The target is the stage 0 sporulation protein A homolog from Eubacteriales.

Target sequence: MVIGIIEDDTLLRKSLDISLQNKGYTTILAGSRKEAIKNIDSSVDLLIVDIGLPDGDGINLYQELQKNGRIPAIFLTAKDDEKDMLKAFDIGADDYVVKPFSIKVLL

Starting binder sequence: SRARALENRLARRLARRGMRAEGFQVRGGTFILVIEIPPRPSAEQVDALVEVIEDFLAFIREVRRAAQQ

Computed backbone of the complex, before any changes:
Amino acid sequence: MVIGIIEDDTLLRKSLDISLQNKGYTTILAGSRKEAIKNIDSSVDLLIVDIGLPDGDGINLYQELQKNGRIPAIFLTAKDDEKDMLKAFDIGADDYVVKPFSIKVLL
Amino acid sequence: SRARALENRLARRLARRGMRAEGFQVRGGTFILVIEIPPRPSAEQVDALVEVIEDFLAFIREVRRAAQQ
Repeated sequence: MVIGIIEDDTLLRKSLDISLQNKGYTTILAGSRKEAIKNIDSSVDLLIVDIGLPDGDGINLYQELQKNGRIPAIFLTAKDDEKDMLKAFDIGADDYVVKPFSIKVLL
Repeated sequence: SRARALENRLARRLARRGMRAEGFQVRGGTFILVIEIPPRPSAEQVDALVEVIEDFLAFIREVRRAAQQ
């Protein structure tokens, strides 16, 4: 199981990396948009993406990484910004399907 | 149900640590979760995030396995 971590905060990136490796996951790290494009490939089973990257929008980066693959993602945001949540929700909005299961946490 | 139990577990785990999440499934089976975390999360918040990551992966694998039937 391969987890890609795209996070510019060195402490958070390292903490996630160490914790996930201790759980037996393989990690691929990127501290920037440029590193992510270089390092992230089709072997990745889950992406963890900081929306607020210093060199670009993390949601836009995720869309670039999805050329022929559809990698599940967890987006991290440091603010109660409904706009960021709606933008992440709008990824693939033309193809959006609501299943009976929802993992929404109360707003 | 199993999905409800996961949702309840994630809600408790995140809320106890001051985090929120909203989950979506996009057509074609892509799953997206958005988690609000503070800029400098504590070690306990990172641990909770890792537990959420594990539960999310397990759920995705289960849903994809069932969809192949």

All structures and outcomes here come from computational prediction, and none was measured in an experiment.

## Trial 1: positions 32 and 61

Changing the binder's I to K at position 32 and R to F at position 61 was disfavored by the calculation, so the starting design remained the template, the best design so far. In strand 2, K32 kept the isoleucine's contact with target F75, reached Y62 and formed a salt bridge with D90. In helix 2, F61 still touched target M1 and added D45. However, binder F24 and V34 lost target F89 and M85, hydrophobic contacts that the new charge pair may not have replaced.

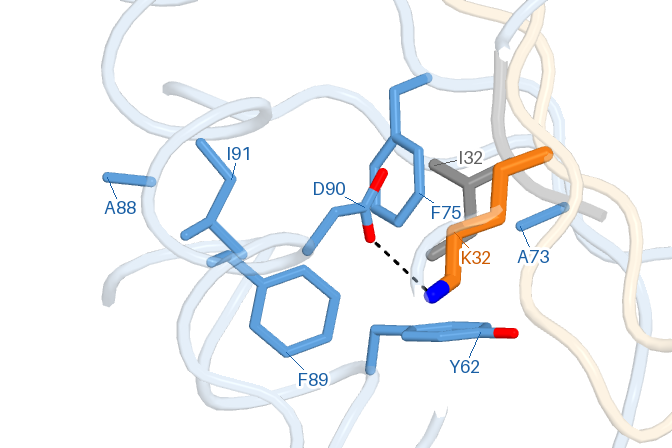
I to K at position 32 near target Y62, F75 and D90, with the old side chain gray, the new one orange and target residues blue. These views use one predicted model apiece and draw its polar contacts as dashes; the text follows the consensus of the predictions, so the two can differ.

## Trial 2: positions 25 and 27

Q to K at position 25 and R to E at position 27, both in strand 1, were predicted to be tolerated, and the template stayed. Position 25 only grazed the target with either side chain. Binder R27 had rested against target Y96 and made a salt bridge and hydrogen bond with D95, whereas E27 hardly reached them. That charge pair therefore appeared dispensable.

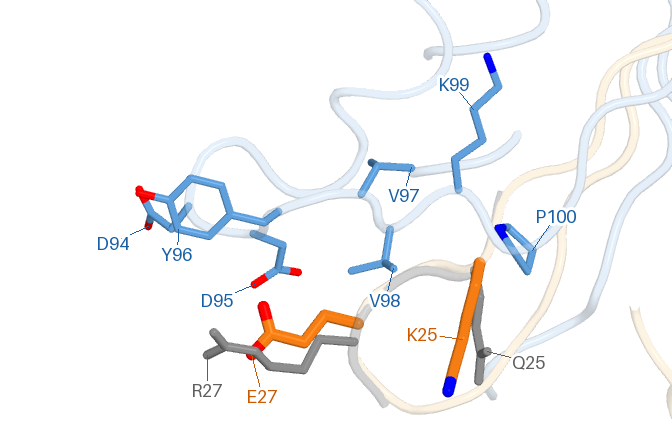
Q to K at position 25 and R to E at position 27, near target D95, Y96 and K99.

## Trial 3: positions 31 and 46

With F to M at position 31 and V to F at position 46, predicted binding was essentially unchanged, and neither was kept. In helix 2, the larger F46 extended the valine's contact with target S15 to L12, L16 and S19. In strand 2, M31 lost the backbone hydrogen bond to target A73, and binder P41 also left target L12. Gains and losses may have cancelled.

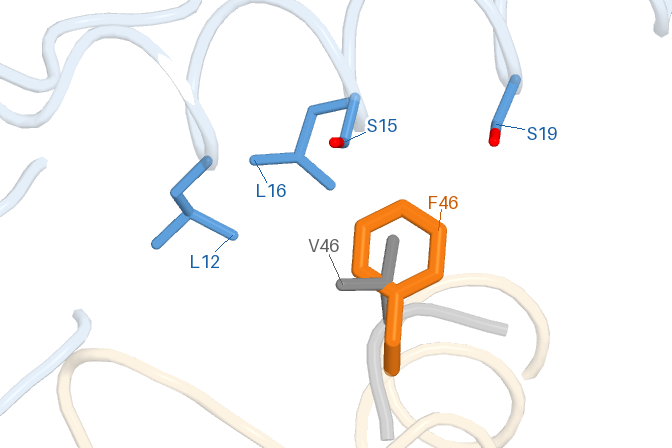
V to F at position 46, with target L12, S15, L16 and S19.

## Trial 4: positions 39 and 59

The calculation was indifferent to P to F at position 39 and F to Y at position 59, leaving the template in place. Loop position 39 only brushed target D9 before and after, and position 59 in helix 2 made no lasting contact. Neither new side chain found a surface to bury.

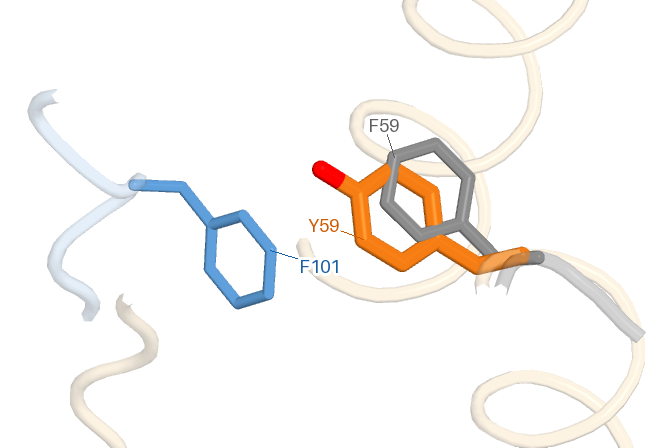
F to Y at position 59, shown with target F101.

## Trial 5: positions 7 and 49

The modelled interface deteriorated with E to R at position 7 and L to N at position 49, and both were discarded. In helix 1, position 7 traded target S102 and I103 for F101 as the binder shifted. In helix 2, L49 had nestled against target L16 and L76, but N49 held neither. A shorter, polar side chain plausibly suited these leucines poorly, although the two mutations were not separated.

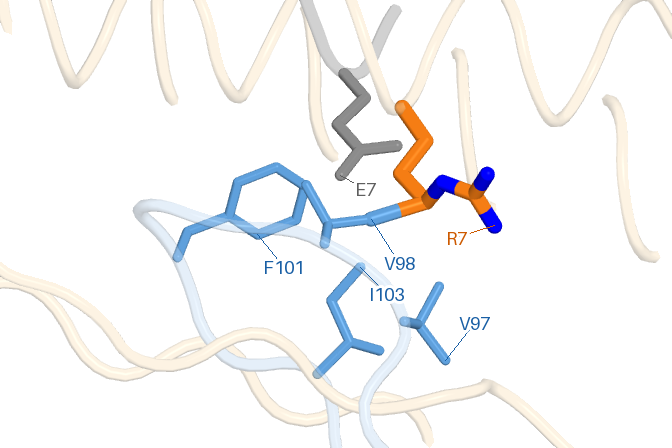
E to R at position 7 near target F101 and I103, with the old binder laid onto the new pose.

## Trial 6: positions 24 and 33

F to V at position 24 together with L to Q at position 33 was predicted to diminish binding, so the template stood. In strand 1, V24 retained the contact with target F89. In strand 2, Q33 preserved the backbone hydrogen bonds to target A73 and F75 but lost the leucine's packing against I74. This suggested that pairing with the target's strand also needed hydrophobic support from the side chain.

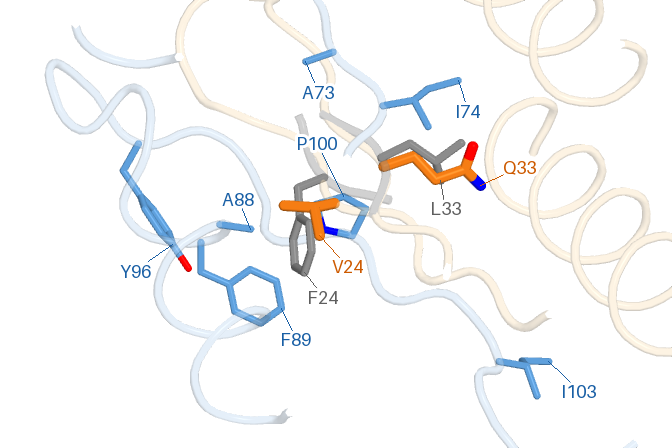
F to V at position 24 and L to Q at position 33, with target A73, I74 and F89.

## Trial 7: positions 27 and 53

R to K at position 27 and I to T at position 53 were predicted to boost binding, and this design became the template. K27 in strand 1 still touched target D95, but without the arginine's salt bridge, hydrogen bond or contact with Y96. The smaller T53 in helix 2 kept target I74 while releasing L20 and I48. These losses did not explain the gain, and neither mutation could be credited alone.

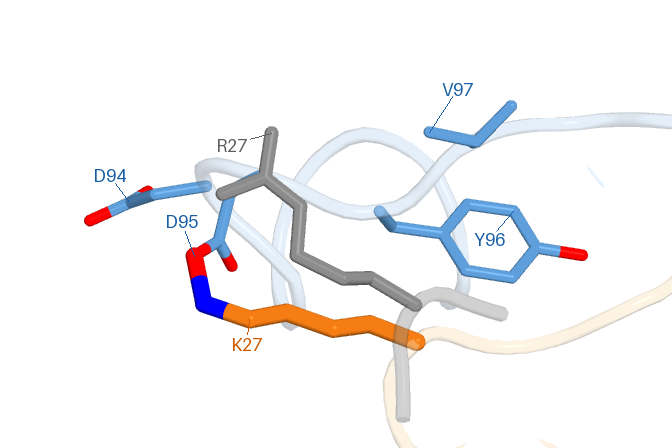
R to K at position 27, beside target D95 and Y96.

## Trial 8: positions 47 and 56

Two helix 2 mutations, D to P at position 47 and F to N at position 56, were predicted to be highly damaging and were dropped. Binder D47 had only skimmed target S19, and P47 made no stable contact. F56 had covered target L46 and I74, whereas N56 reached only I74. Losing the aromatic ring probably weakened this hydrophobic patch, and proline, lacking a backbone NH, may also have strained the helix.

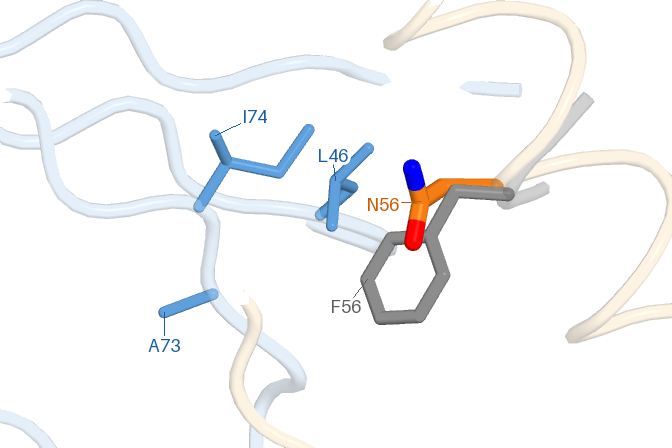
F to N at position 56, with target L46, A73 and I74.

## Trial 9: positions 33 and 49

A design with L to M at position 33 and L to K at position 49 was predicted to bind far worse, and the template was retained. Binder L33 had lain against target I74, and L49 against L16 and L76. The variant could not be placed reliably, so its contacts were unknown. Methionine is a fairly conservative substitution, which made a charge facing the target's leucines the likelier, though unproven, cause.

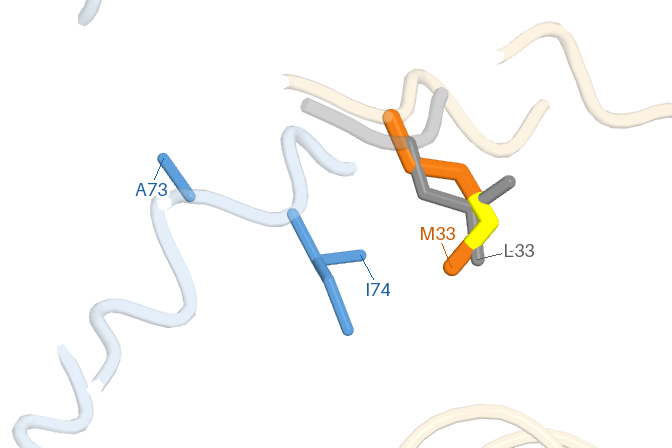
L to M at position 33, near target A73 and I74.

## Trial 10: positions 30 and 54

T to Q at position 30 and E to Q at position 54 made no clear difference to the calculation and were not adopted. In strand 2, Q30 stayed against target R70 and added a hydrogen bond to Y62. In helix 2, Q54 kept its contacts with target K23 and Y25 but gave up the salt bridge to K23. That bridge seemed inessential, unless new contacts compensated for it.

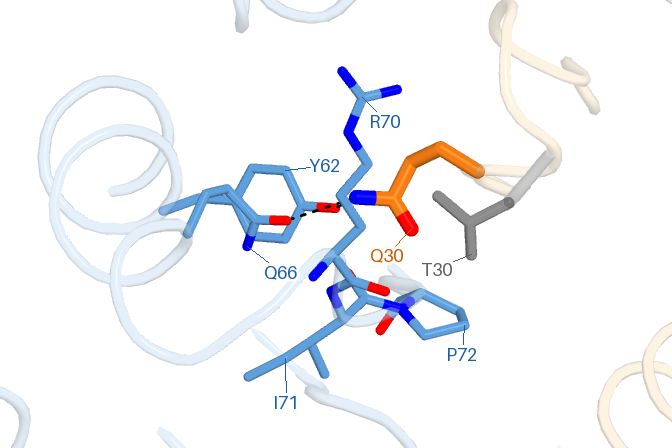
T to Q at position 30, with target Y62 and R70.

## Trial 11: positions 32 and 37

The calculation disfavored I to F at position 32 combined with I to N at position 37, so neither was carried forward. F32 still met target F75 and F89 but exchanged Y62 for A73. In the loop after strand 2, N37 kept the backbone hydrogen bond to target T77 and lost the isoleucine's contact with L76. As in trial 6, a polar replacement preserved backbone pairing while sacrificing hydrophobic packing, a possible reason for the decline.

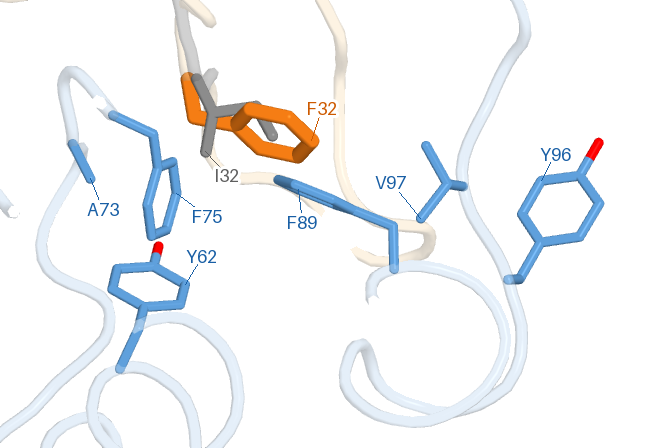
I to F at position 32, among target Y62, A73, F75 and F89.

## Trial 12: positions 24 and 54

F to R at position 24 and E to M at position 54 were predicted to diminish binding, and the template did not change. Binder F24 had leaned on target P100, which R24 only grazed. M54 stayed against target K23 and Y25 without the salt bridge. Because losing that bridge had been tolerated in trial 10, suspicion fell more on removing the aromatic ring.

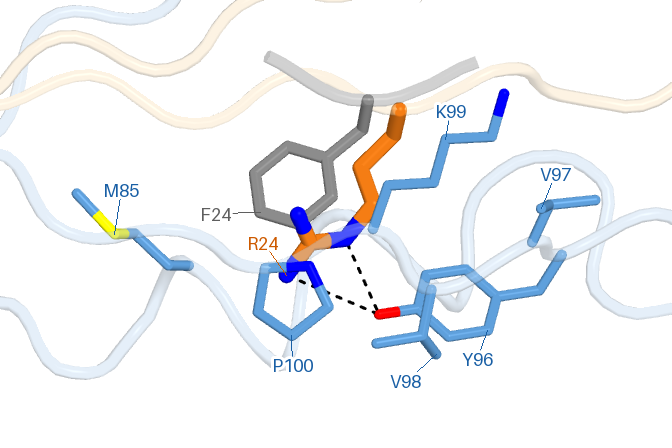
F to R at position 24, near target V97, K99 and P100.

## Trial 13: positions 22 and 27

The modelled interface improved with E to K at position 22 and K to R at position 27, and both strand 1 mutations entered the template. Binder E22 had sat close to the like-charged target E82, while K22 lightly touched M85, F89 and P100. The restored R27 left target D95 and just brushed Y96 and V105. The binder settled differently, with its V46 gaining target L16 and its L49 losing L76. Relief of charge repulsion was a plausible explanation, although position 22 was never changed alone.

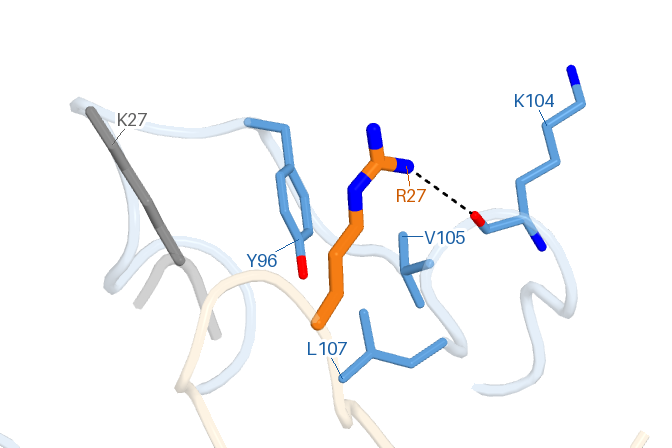
K to R at position 27 near target Y96 and V105, with the old binder laid onto the new pose.

## Trial 14: positions 33 and 36

L to G at position 33 and E to R at position 36, both in strand 2, were strongly disfavored by the calculation and set aside. G33 kept the backbone hydrogen bonds to target A73 and F75 but had no side chain to cover I74. R36 retained target K79 and added T77 and a salt bridge with D80. The binder moved, and its V34 lost target F75. Glycine probably left a gap and loosened the strand.

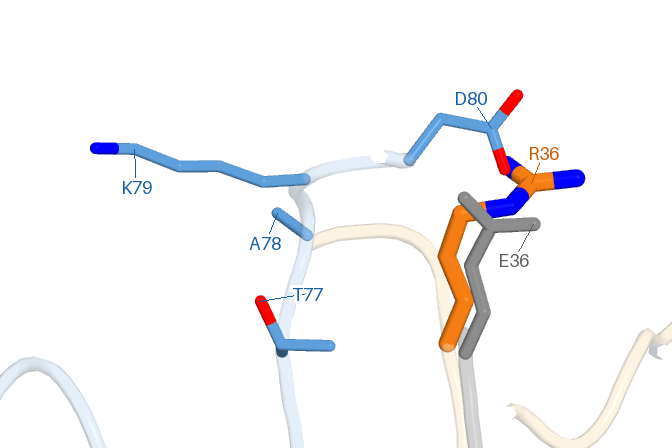
E to R at position 36, with target T77, K79 and D80.

## Trial 15: positions 27 and 33

Pairing R to K at position 27 with L to G at position 33 was predicted to weaken binding sharply, so the template was kept. Position 27 remained peripheral, now skimming target K104. G33 again held its backbone bonds and lost target I74. Two large declines sharing this glycine pointed to the missing leucine as the main cause.

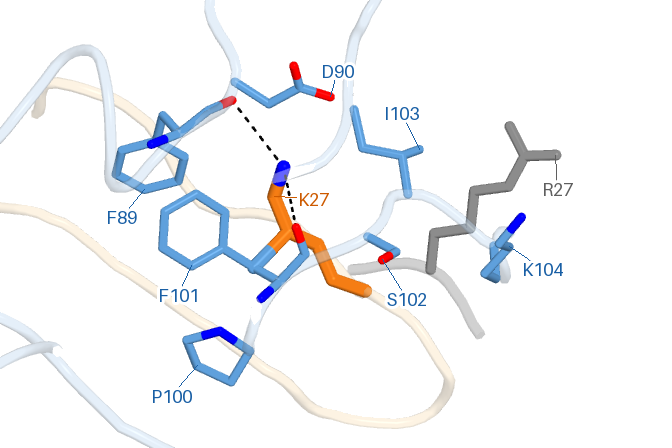
R to K at position 27 near target K104, with the old binder laid onto the new pose.

## Trial 16: positions 7 and 36

E to R at both position 7 and position 36 was predicted to be tolerated, without displacing the template. Binder R7 reached target V98, where the glutamate had made no lasting contact. R36 swapped target K79 for a salt bridge with D80. This neutral result suggested that N49 and G33, rather than these arginines, had driven the declines in trials 5 and 14.

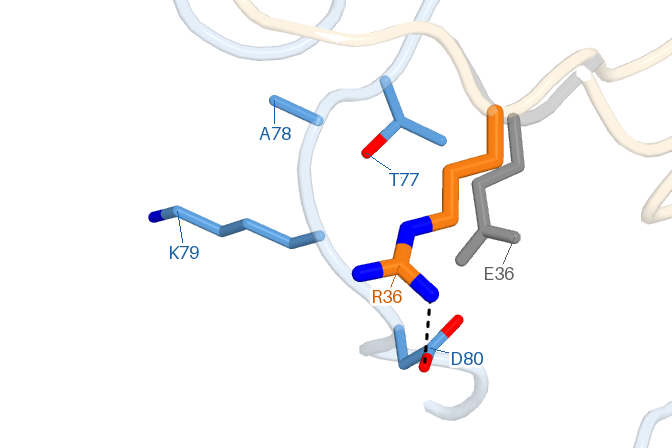
E to R at position 36, beside target K79 and D80.

## Trial 17: positions 25 and 39

Q to K at position 25 and P to R at position 39 left the modelled interface about as good as before, and neither was retained. Binder Q25 had touched target F89, whereas K25 lay against D95 and hydrogen-bonded to the backbone of I91. R39, like the proline, scarcely reached target D9. Both positions again appeared permissive.

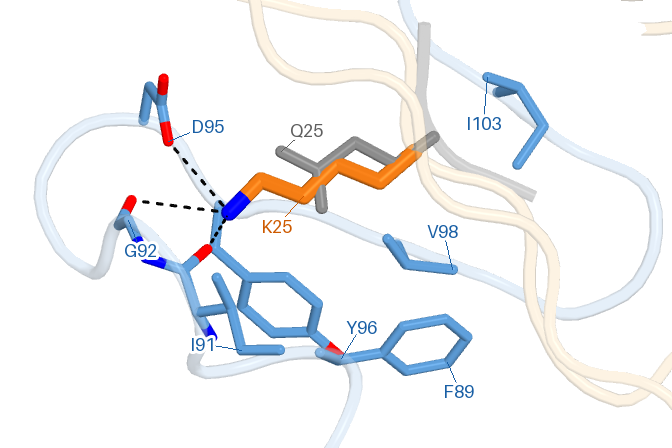
Q to K at position 25, with target F89, I91 and D95.

## The final design

The best design came from trial 13: SRARALENRLARRLARRGMRAKGFQVRGGTFILVIEIPPRPSAEQVDALVEVTEDFLAFIREVRRAAQQ

It differed from the start by E to K at position 22 and I to T at position 53, since position 27 had returned to arginine. It was predicted to bind far better than the start, with a confidently modelled interface.

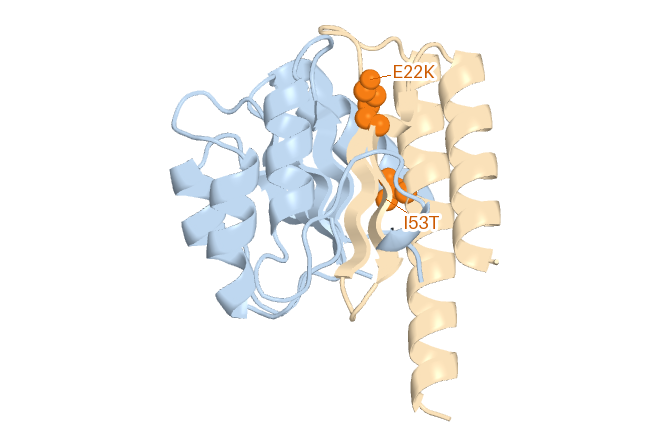
The final complex, with the target pale blue, the binder pale orange and the side chains that differ from the start as orange spheres.

The predictions favored a binder that paired with the target's strand, with positions 31, 33, 35 and 37 making backbone hydrogen bonds to target A73, F75 and T77. Hydrophobic side chains supported this pairing: binder L33 and I35 against target I74, I32 and V34 against F75, and I37 against L76. Leucine at position 33 had the strongest support. Helix 2 covered the neighboring surface, with binder L49 on target L16, F56 on L46 and I74, and L57 on M1, I3, Y25 and L46. The smaller threonine was accommodated at position 53.

For this target, the predictions favor keeping positions 33, 37, 49 and 56 large and nonpolar, and avoiding glycine in the paired strand, proline within helix 2 and probably an acidic residue at position 22 near target E82. Because mutations came in pairs, these assignments are inferences. Positions 7, 25, 27, 36 and 39 accepted varied side chains, and added salt bridges brought no predicted gain.